The target is an ABM domain-containing protein from Sphingomonadaceae.

Target sequence: MMVNMKMALGMAAALAMAAPAAAAEYDGVVAHILAKPGKRDALIDAMRPLVAMKGCIDLVIAKDSQNEDGIWLTEIWASKQLHEEAAKGEVFTKALVNMRPLMVSIDQNYKTVPVFGTRLK

Starting minibinder: MTEEEKDKAFLIILLYFLFNDEPDKDRVAYLRDDEGEVYIFSGPGQKKALEKIKKNEPDVLKYFDIEVKKK

Predicted structure:
């Protein structure tokens, strides 16, 4: 882990005064979510705002073709730190409020380290 | 509001289970609220995540009874 950040003076408006952080390792998730019976489309709708989180490079929501209640979720984040910050942010927390009554489980949750891909270049 | 407090507790618990980096066996966490709703989370390190919740965020347990079992 490399943190190269130097903030001098009261000019902390994220302007020329801050040193850029060293590039961080990508953070990835592959997860499977089960909706309550009959609620998958509503749960997907509750998840739509999640695409607008800072640090999220890509988020793909897919219906599980082998389980009518299942949703596959793939996430790629610019860093683990940005992912953790987003998970505490207003976009995620508001979406989760709407998701909770519609879901049963996150029955698979795999943490990954994306290495390359067409969206990562 | 009771639902708002329950939503906040759920978020806190979820973050502990989803961001748990402990290399440990896959386990199943069952969350039961006061109305009998059950939420299920599978993943590694759930036992240690529960220990951290009990230590750091015990107030969420007013809203959810949490059990961690072998998968």
């Amino acid at each position: 882990m490399m943190v190269n950040m130097k903030m001098a003076l009261g000019m902390a408006a994220a302007l020329a005064m801050a040193a850029p952080a060293a590039a961080a390792e990508y953070d990835g998730v592959v997860a499977h979510i089960l909706a309550k019976p009959g609620k998958r489309d509503a749960l997907i709708d509750a998840m739509r705002p999640l695409v607008a989180m800072k640090g999220c490079i890509d988020l793909v929501i897919a219906k599980d073709s082998q389980n009518e209640d299942g949703i596959w979720l793939t996430e790629i984040w610019a860093s683990k730190q940005l992912h953790e910050e987003a998970a505490k942010g207003e976009v995620f927390t508001k979406a989760l409020v709407n998701m909770r009554p519609l879901m049963v489980s996150i029955d698979q949750n795999y943490k990954t380290v994306p290495v390359f891909g067409t969206r990562l270049k | 509001m009771t639902e708002e407090e329950k939503d906040k507790a759920f978020l806190i618990i979820l973050l502990y289970f989803l961001f748990n980096d402990e290399p440990d066996k896959d386990r199943v966490a069952y969350l039961r609220d006061d109305e009998g709703e059950v939420y299920i989370f599978s993943g590694p390190g759930q036992k240690k995540a529960l220990e951290k919740i009990k230590k750091n965020e015990p107030d969420v347990l007013k809203y959810f009874d949490i059990e961690v079992k072998k998968k």

All structures and changes in binding described here were predicted by computer, and none was measured in the lab.

The first trial was F19T/A29L/K71R, which, according to the prediction, made the binder far worse at holding the target. In the binder's first helix, Phe19 had rested against the target's His83, Glu84 and Ala87, whereas the small threonine only grazed Ala87 and Lys111. Binder positions 29 and 71 had little or no contact either way, so the lost ring was the likeliest cause. The starting design remained the parent, the best design so far and the basis for the next edit.

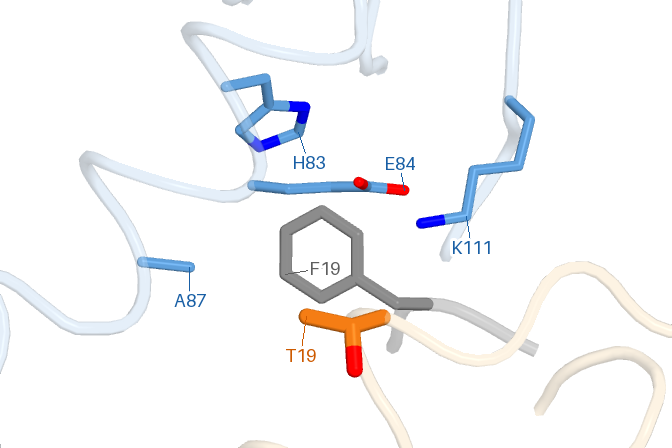
F19T beside target His83, Glu84, Ala87 and Lys111, with the old side chain gray, the new one orange and the target's residues blue. Only one of the repeated predictions is pictured each time, with dashes for its possible hydrogen bonds; only those that persist from model to model count as bonds in the text.

The D7N variant was about the same as the parent in predicted binding. Asp7, in the same helix, had leaned on the target's Val97 and formed a salt bridge with its Arg100. Asparagine kept Val97 and hydrogen-bonded to Arg100, suggesting that a neutral polar partner could serve that arginine too. The edit was not kept.

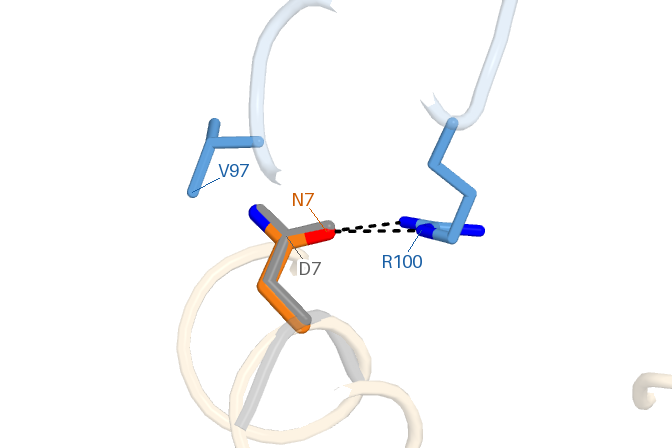
D7N with target Val97 and Arg100.

Y39F was assessed next, and the modelled binder outperformed the parent. In the binder's second strand, Tyr39 had lain against the target's Arg100 and hydrogen-bonded to it. Phenylalanine settled instead along target Met103, Val104, Ser105 and Ile106. The binder's Phe10 also gained target Met103, and its Phe41 reached target Asn109. Without the hydroxyl, the ring apparently fitted better on this largely nonpolar stretch. This variant became the parent.

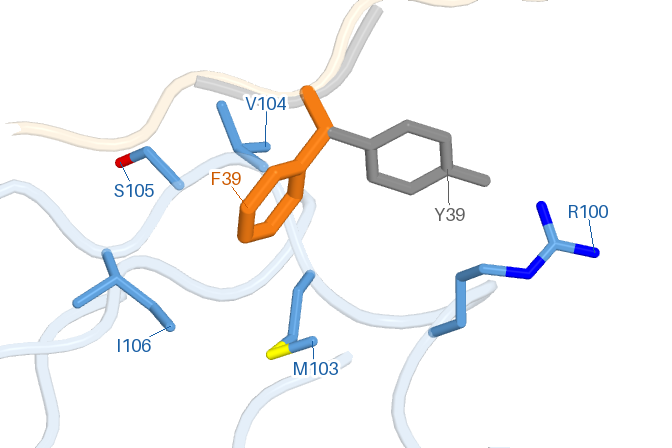
Y39F with target Arg100 and Met103 through Ile106.

Given F19I, the binder was expected to bind the target worse. Isoleucine still met His83 and Glu84 on the target's helix but lost Ala87. Being hydrophobic seemed insufficient here, probably because a branched side chain covers less surface than a broad ring. Phe19 stayed.

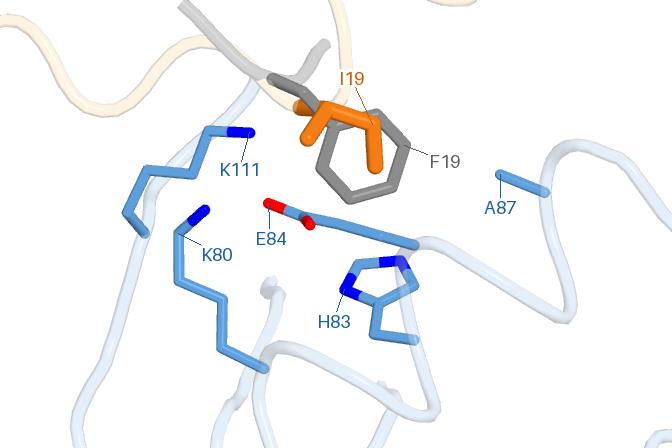
F19I with target His83, Glu84 and Ala87.

L14V/F19Y/F64M seemed to diminish predicted affinity sharply. In the binder's helix, Val14 kept target Leu96 and added Phe92, while Tyr19 held target His83 and Ala87 but lost Glu84. In a binder loop, Met64 gave up a faint contact with target Arg100. The salt bridge from binder Glu37 to target Lys36 also disappeared. No single edit could be blamed, and none was kept.

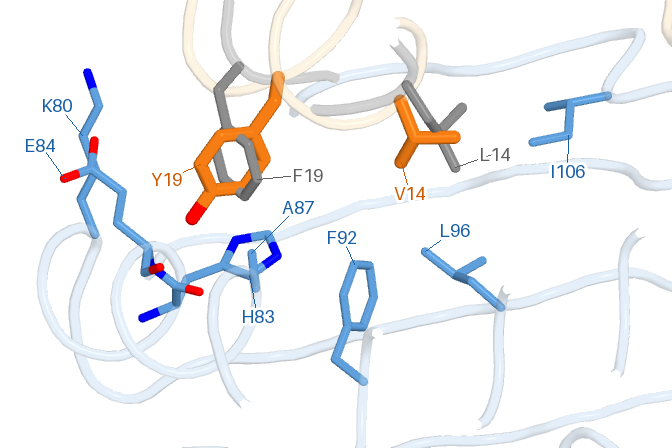
F19Y and L14V with target His83, Glu84, Ala87, Phe92 and Leu96.

According to the prediction, F10A made the binder much worse at holding the target. From the binder's helix, Phe10 had spanned target Leu96, Arg100 and Met103. Alanine reached only Arg100, and the binder's Glu3 lost its salt bridge to that arginine. The ring probably both filled a hydrophobic space and steadied the start of the helix, and it stayed in the parent.

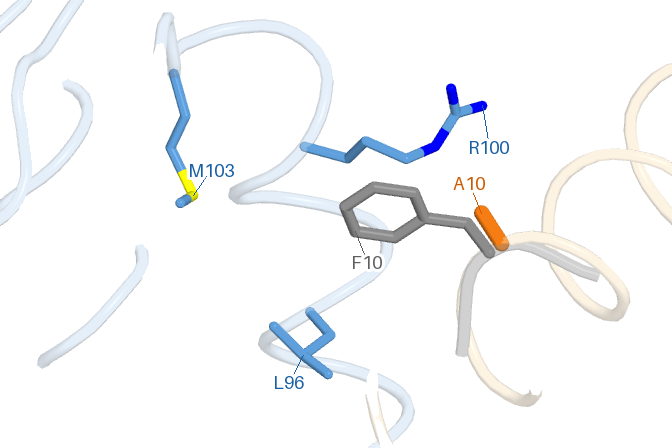
F10A with target Leu96, Arg100 and Met103.

The L15K/F19T/I40V variant was a weaker binder than the parent in the prediction. Where the binder's helical Leu15 had simply touched target Ala87, lysine hydrogen-bonded to that residue's backbone and to Thr93, and lay against Phe92. Val40 preserved the binder's strand pairing with target Val104 and Ile106. Binder Thr19 again lost most of the ring's contacts, which may have outweighed any benefit from the lysine. The parent was unchanged.

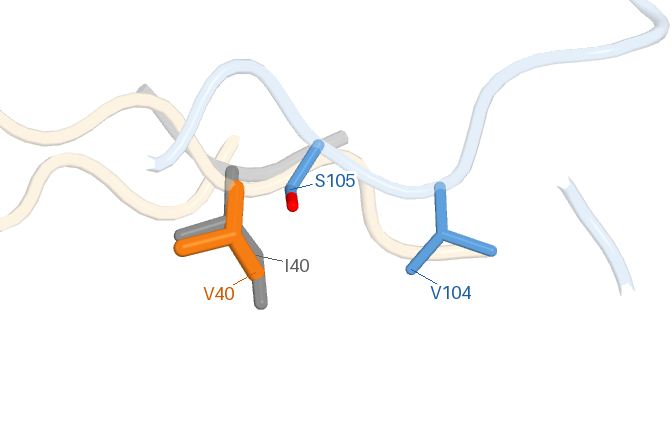
I40V with target Val104 and Ser105.

When K6Y/D7V/F10Y was assessed, the modelled binder fell far short of the parent. Along the binder's helix, Tyr6 gained a hydrogen bond to target Arg100, which Lys6 had only brushed. However, binder positions 3 and 7 lost their salt bridges to that arginine, and Tyr10 lacked the contact with target Met103. The new bond was perhaps a poor exchange for these losses, and the set was dropped.

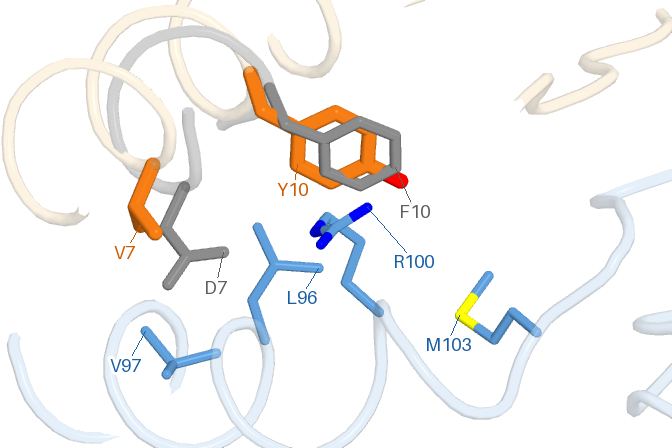
F10Y and D7V with target Leu96, Val97, Arg100 and Met103.

With D7Y/V38F/F39I, the binder was expected to bind far worse. On its strand, Phe38 took up target Met103, Val104 and Ser105, while Ile39 lost the old ring's packing and showed only backbone hydrogen bonding with Ile106. The binder's salt bridges from positions 3 and 7 to target Arg100 vanished, as did that from Glu37 to target Lys36. A ring one position over apparently could not compensate, and the parent stood.

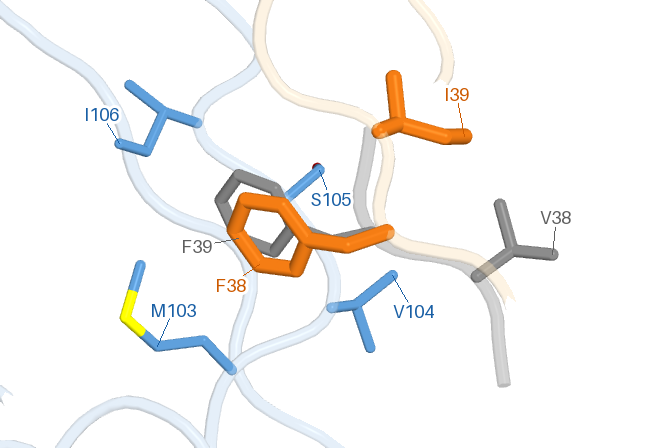
F39I and V38F with target Met103 through Ile106.

K6D/F19T/K71Y appeared to lower computed affinity. The binder's Asp6 and Asp33 formed salt bridges with target Arg100, but its Glu3 let go, and its Phe10 lost target Leu96 and Met103. Binder Thr19 merely skimmed target Lys111, and Tyr71 found no lasting partner. The added charge pairing seemed unable to replace the lost aromatic packing, and the edits were discarded.

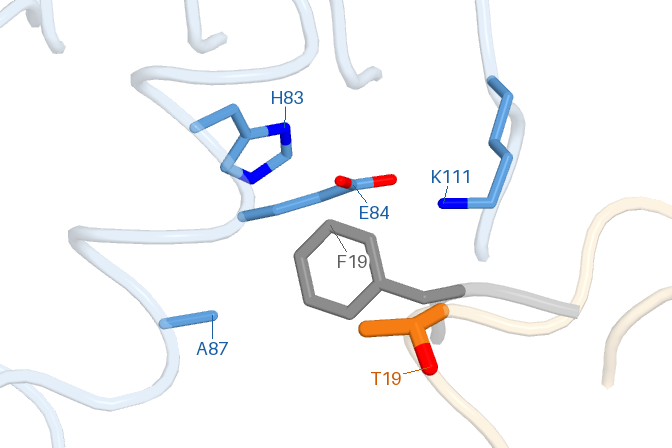
F19T with target His83, Glu84, Ala87 and Lys111.

D7Y alone, the prediction said, made the binder worse at holding the target. Tyrosine lay across target Leu96 and Val97 and hydrogen-bonded to the backbone of Thr93. Yet binder positions 3 and 7 lost their salt bridges to target Arg100, although binder Glu37 gained one. Since asparagine had been tolerated, a polar link from position 7 to the arginine probably mattered more than extra packing. Asp7 stayed.

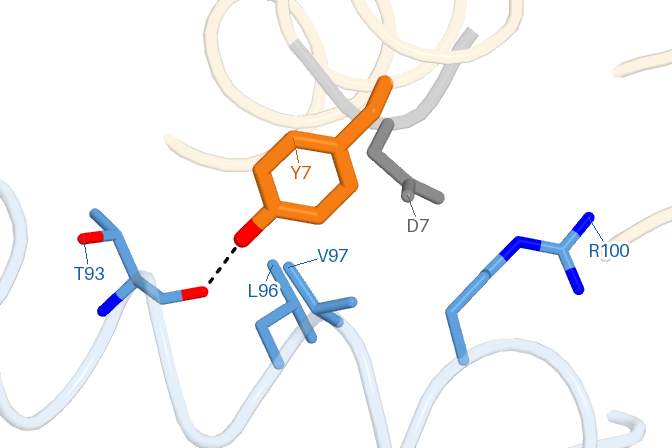
D7Y with target Thr93, Leu96, Val97 and Arg100.

The F10K/L18D/F39V variant was predicted to be a far weaker binder than the parent. It could not be placed reliably on the target, so there were no new contacts to interpret. The edits removed the binder rings that met target Met103 and put charges into the helix, including at Leu18, whose backbone had bonded to target Lys111. Loss of hydrophobic packing was a plausible cause, and nothing was carried forward.

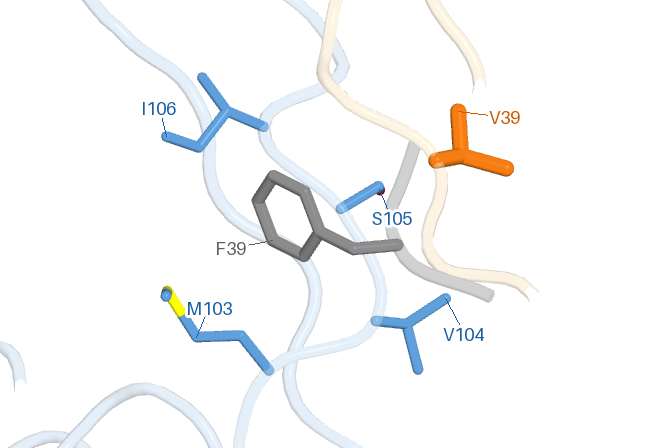
F39V, laid onto the parent's pose, with target Met103 through Ile106.

On assessment of K6L/F10A/L15E, the modelled binder greatly underperformed the parent. Its Leu6 and Ala10 hardly reached target Arg100, its Glu15 met target Lys88 instead of Ala87, and its Leu11 lost target Phe92. F10A had been very costly alone, so this rejected set revealed little about the other edits.

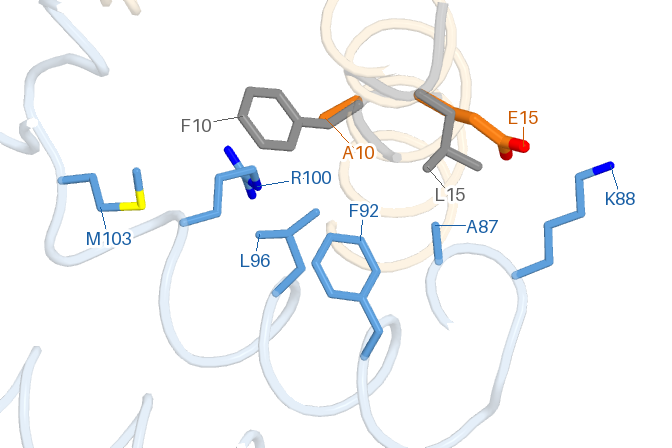
F10A and L15E with target Ala87, Lys88, Leu96, Arg100 and Met103.

Given L15R/I40Y/F41Y, the binder was expected to bind the target better. Its Arg15 lay along target Ala87 and Lys88, hydrogen-bonding to the Ala87 backbone and to Thr93. On the binder's strand, Tyr40 kept the backbone pairing and added packing against target Val104, while Tyr41 kept target Ile106 and Asn109 and gained a hydrogen bond to the latter. Each edit built on existing contacts, which may explain the gain, though none could be credited alone. Together they made the new parent.

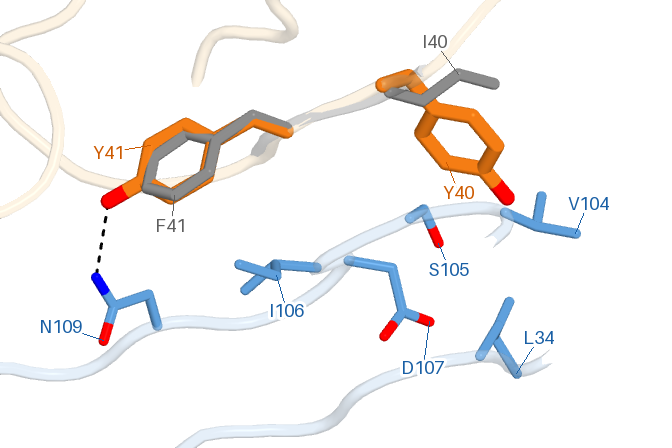
I40Y and F41Y with target Val104, Ser105, Ile106 and Asn109.

N20S/K25Q/P44G seemed to enhance predicted affinity. All three lay in binder loops. Ser20 made a backbone hydrogen bond to target Lys111, which Asn20 had only grazed. Binder Gln25 came lightly against target Asn109 and Tyr110, and Gly44 gave up proline's contact with target Lys111. The binder's Ser42 also bonded to the backbone of target Asp107, and its Leu14 reached target Ile106. The altered loops may have let the binder seat more closely, and this variant became the parent.

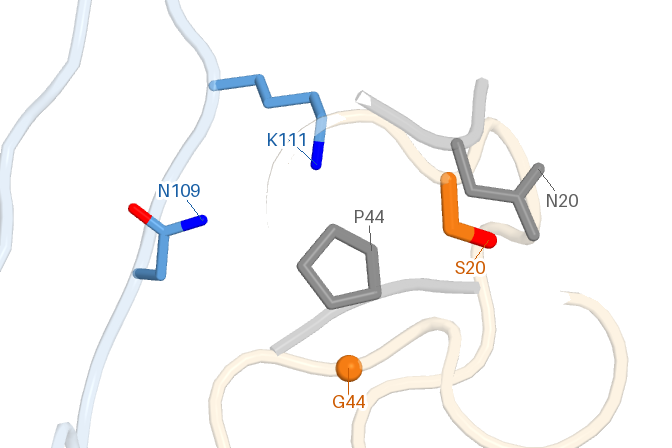
N20S and P44G with target Asn109 and Lys111.

According to the prediction, L11I/R15L/Y40P loosened the binder's hold on the target. Its Ile11 lost target Phe92, and its Leu15 touched that ring but gave up the hydrogen bonds to Ala87 and Thr93. Binder Pro40 lost backbone pairing with target Val104, as might be expected of a residue with no amide hydrogen to donate. Any of these could have contributed, and the parent was retained.

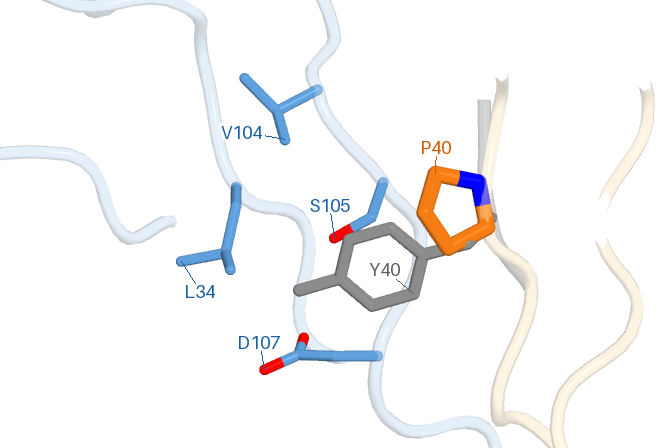
Y40P with target Leu34, Val104, Ser105 and Asp107.

The R15N variant was essentially no different from the parent in predicted binding. Asparagine lost target Lys88 and Thr93 but still touched Ala87 and bonded to its backbone, while binder Phe10 regained target Leu96. Arginine's length and charge therefore seemed dispensable, though with no gain from the edit, Arg15 stayed.

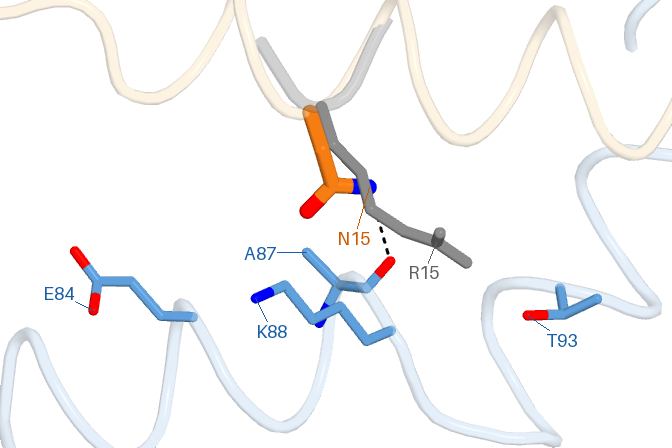
R15N with target Ala87, Lys88 and Thr93.

The best design overall carried Y39F, L15R/I40Y/F41Y and N20S/K25Q/P44G. It was predicted to bind far better than the starting design, with a confidently modelled interface.

Final sequence: MTEEEKDKAFLIILRYFLFSDEPDQDRVAYLRDDEGEVFYYSGGGQKKALEKIKKNEPDVLKYFDIEVKKK

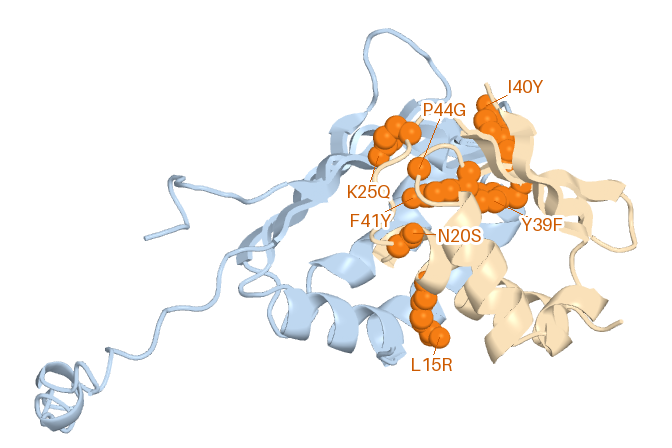
The whole final complex, with the target pale blue, the binder pale orange and the side chains that differ from the start as orange spheres.

So what did this target want from a binder? The predictions favored a largely hydrophobic helix face, with binder Phe10 against target Arg100 and Met103, Leu11 and Leu14 around target Leu96, and Phe19 across target His83, Glu84 and Ala87. Alongside it, they favored a strand paired with the backbone of target Val104 and Ile106, carrying phenylalanine rather than tyrosine at binder position 39. Tyrosines at 40 and 41, and the loop residues Ser20, Gln25 and Gly44, were favored only as parts of groups.

The predictions also favored polar partners for target Arg100, namely binder Glu3 and either aspartate or asparagine at 7. At binder position 15, arginine and asparagine, both donors to the target's Ala87 backbone, served about equally. The things to avoid were shrinking the binder's rings at 10 or 19, trading the polar link at 7 for bulk and, less certainly, removing the ring at 39 or interrupting the strand with proline at 40.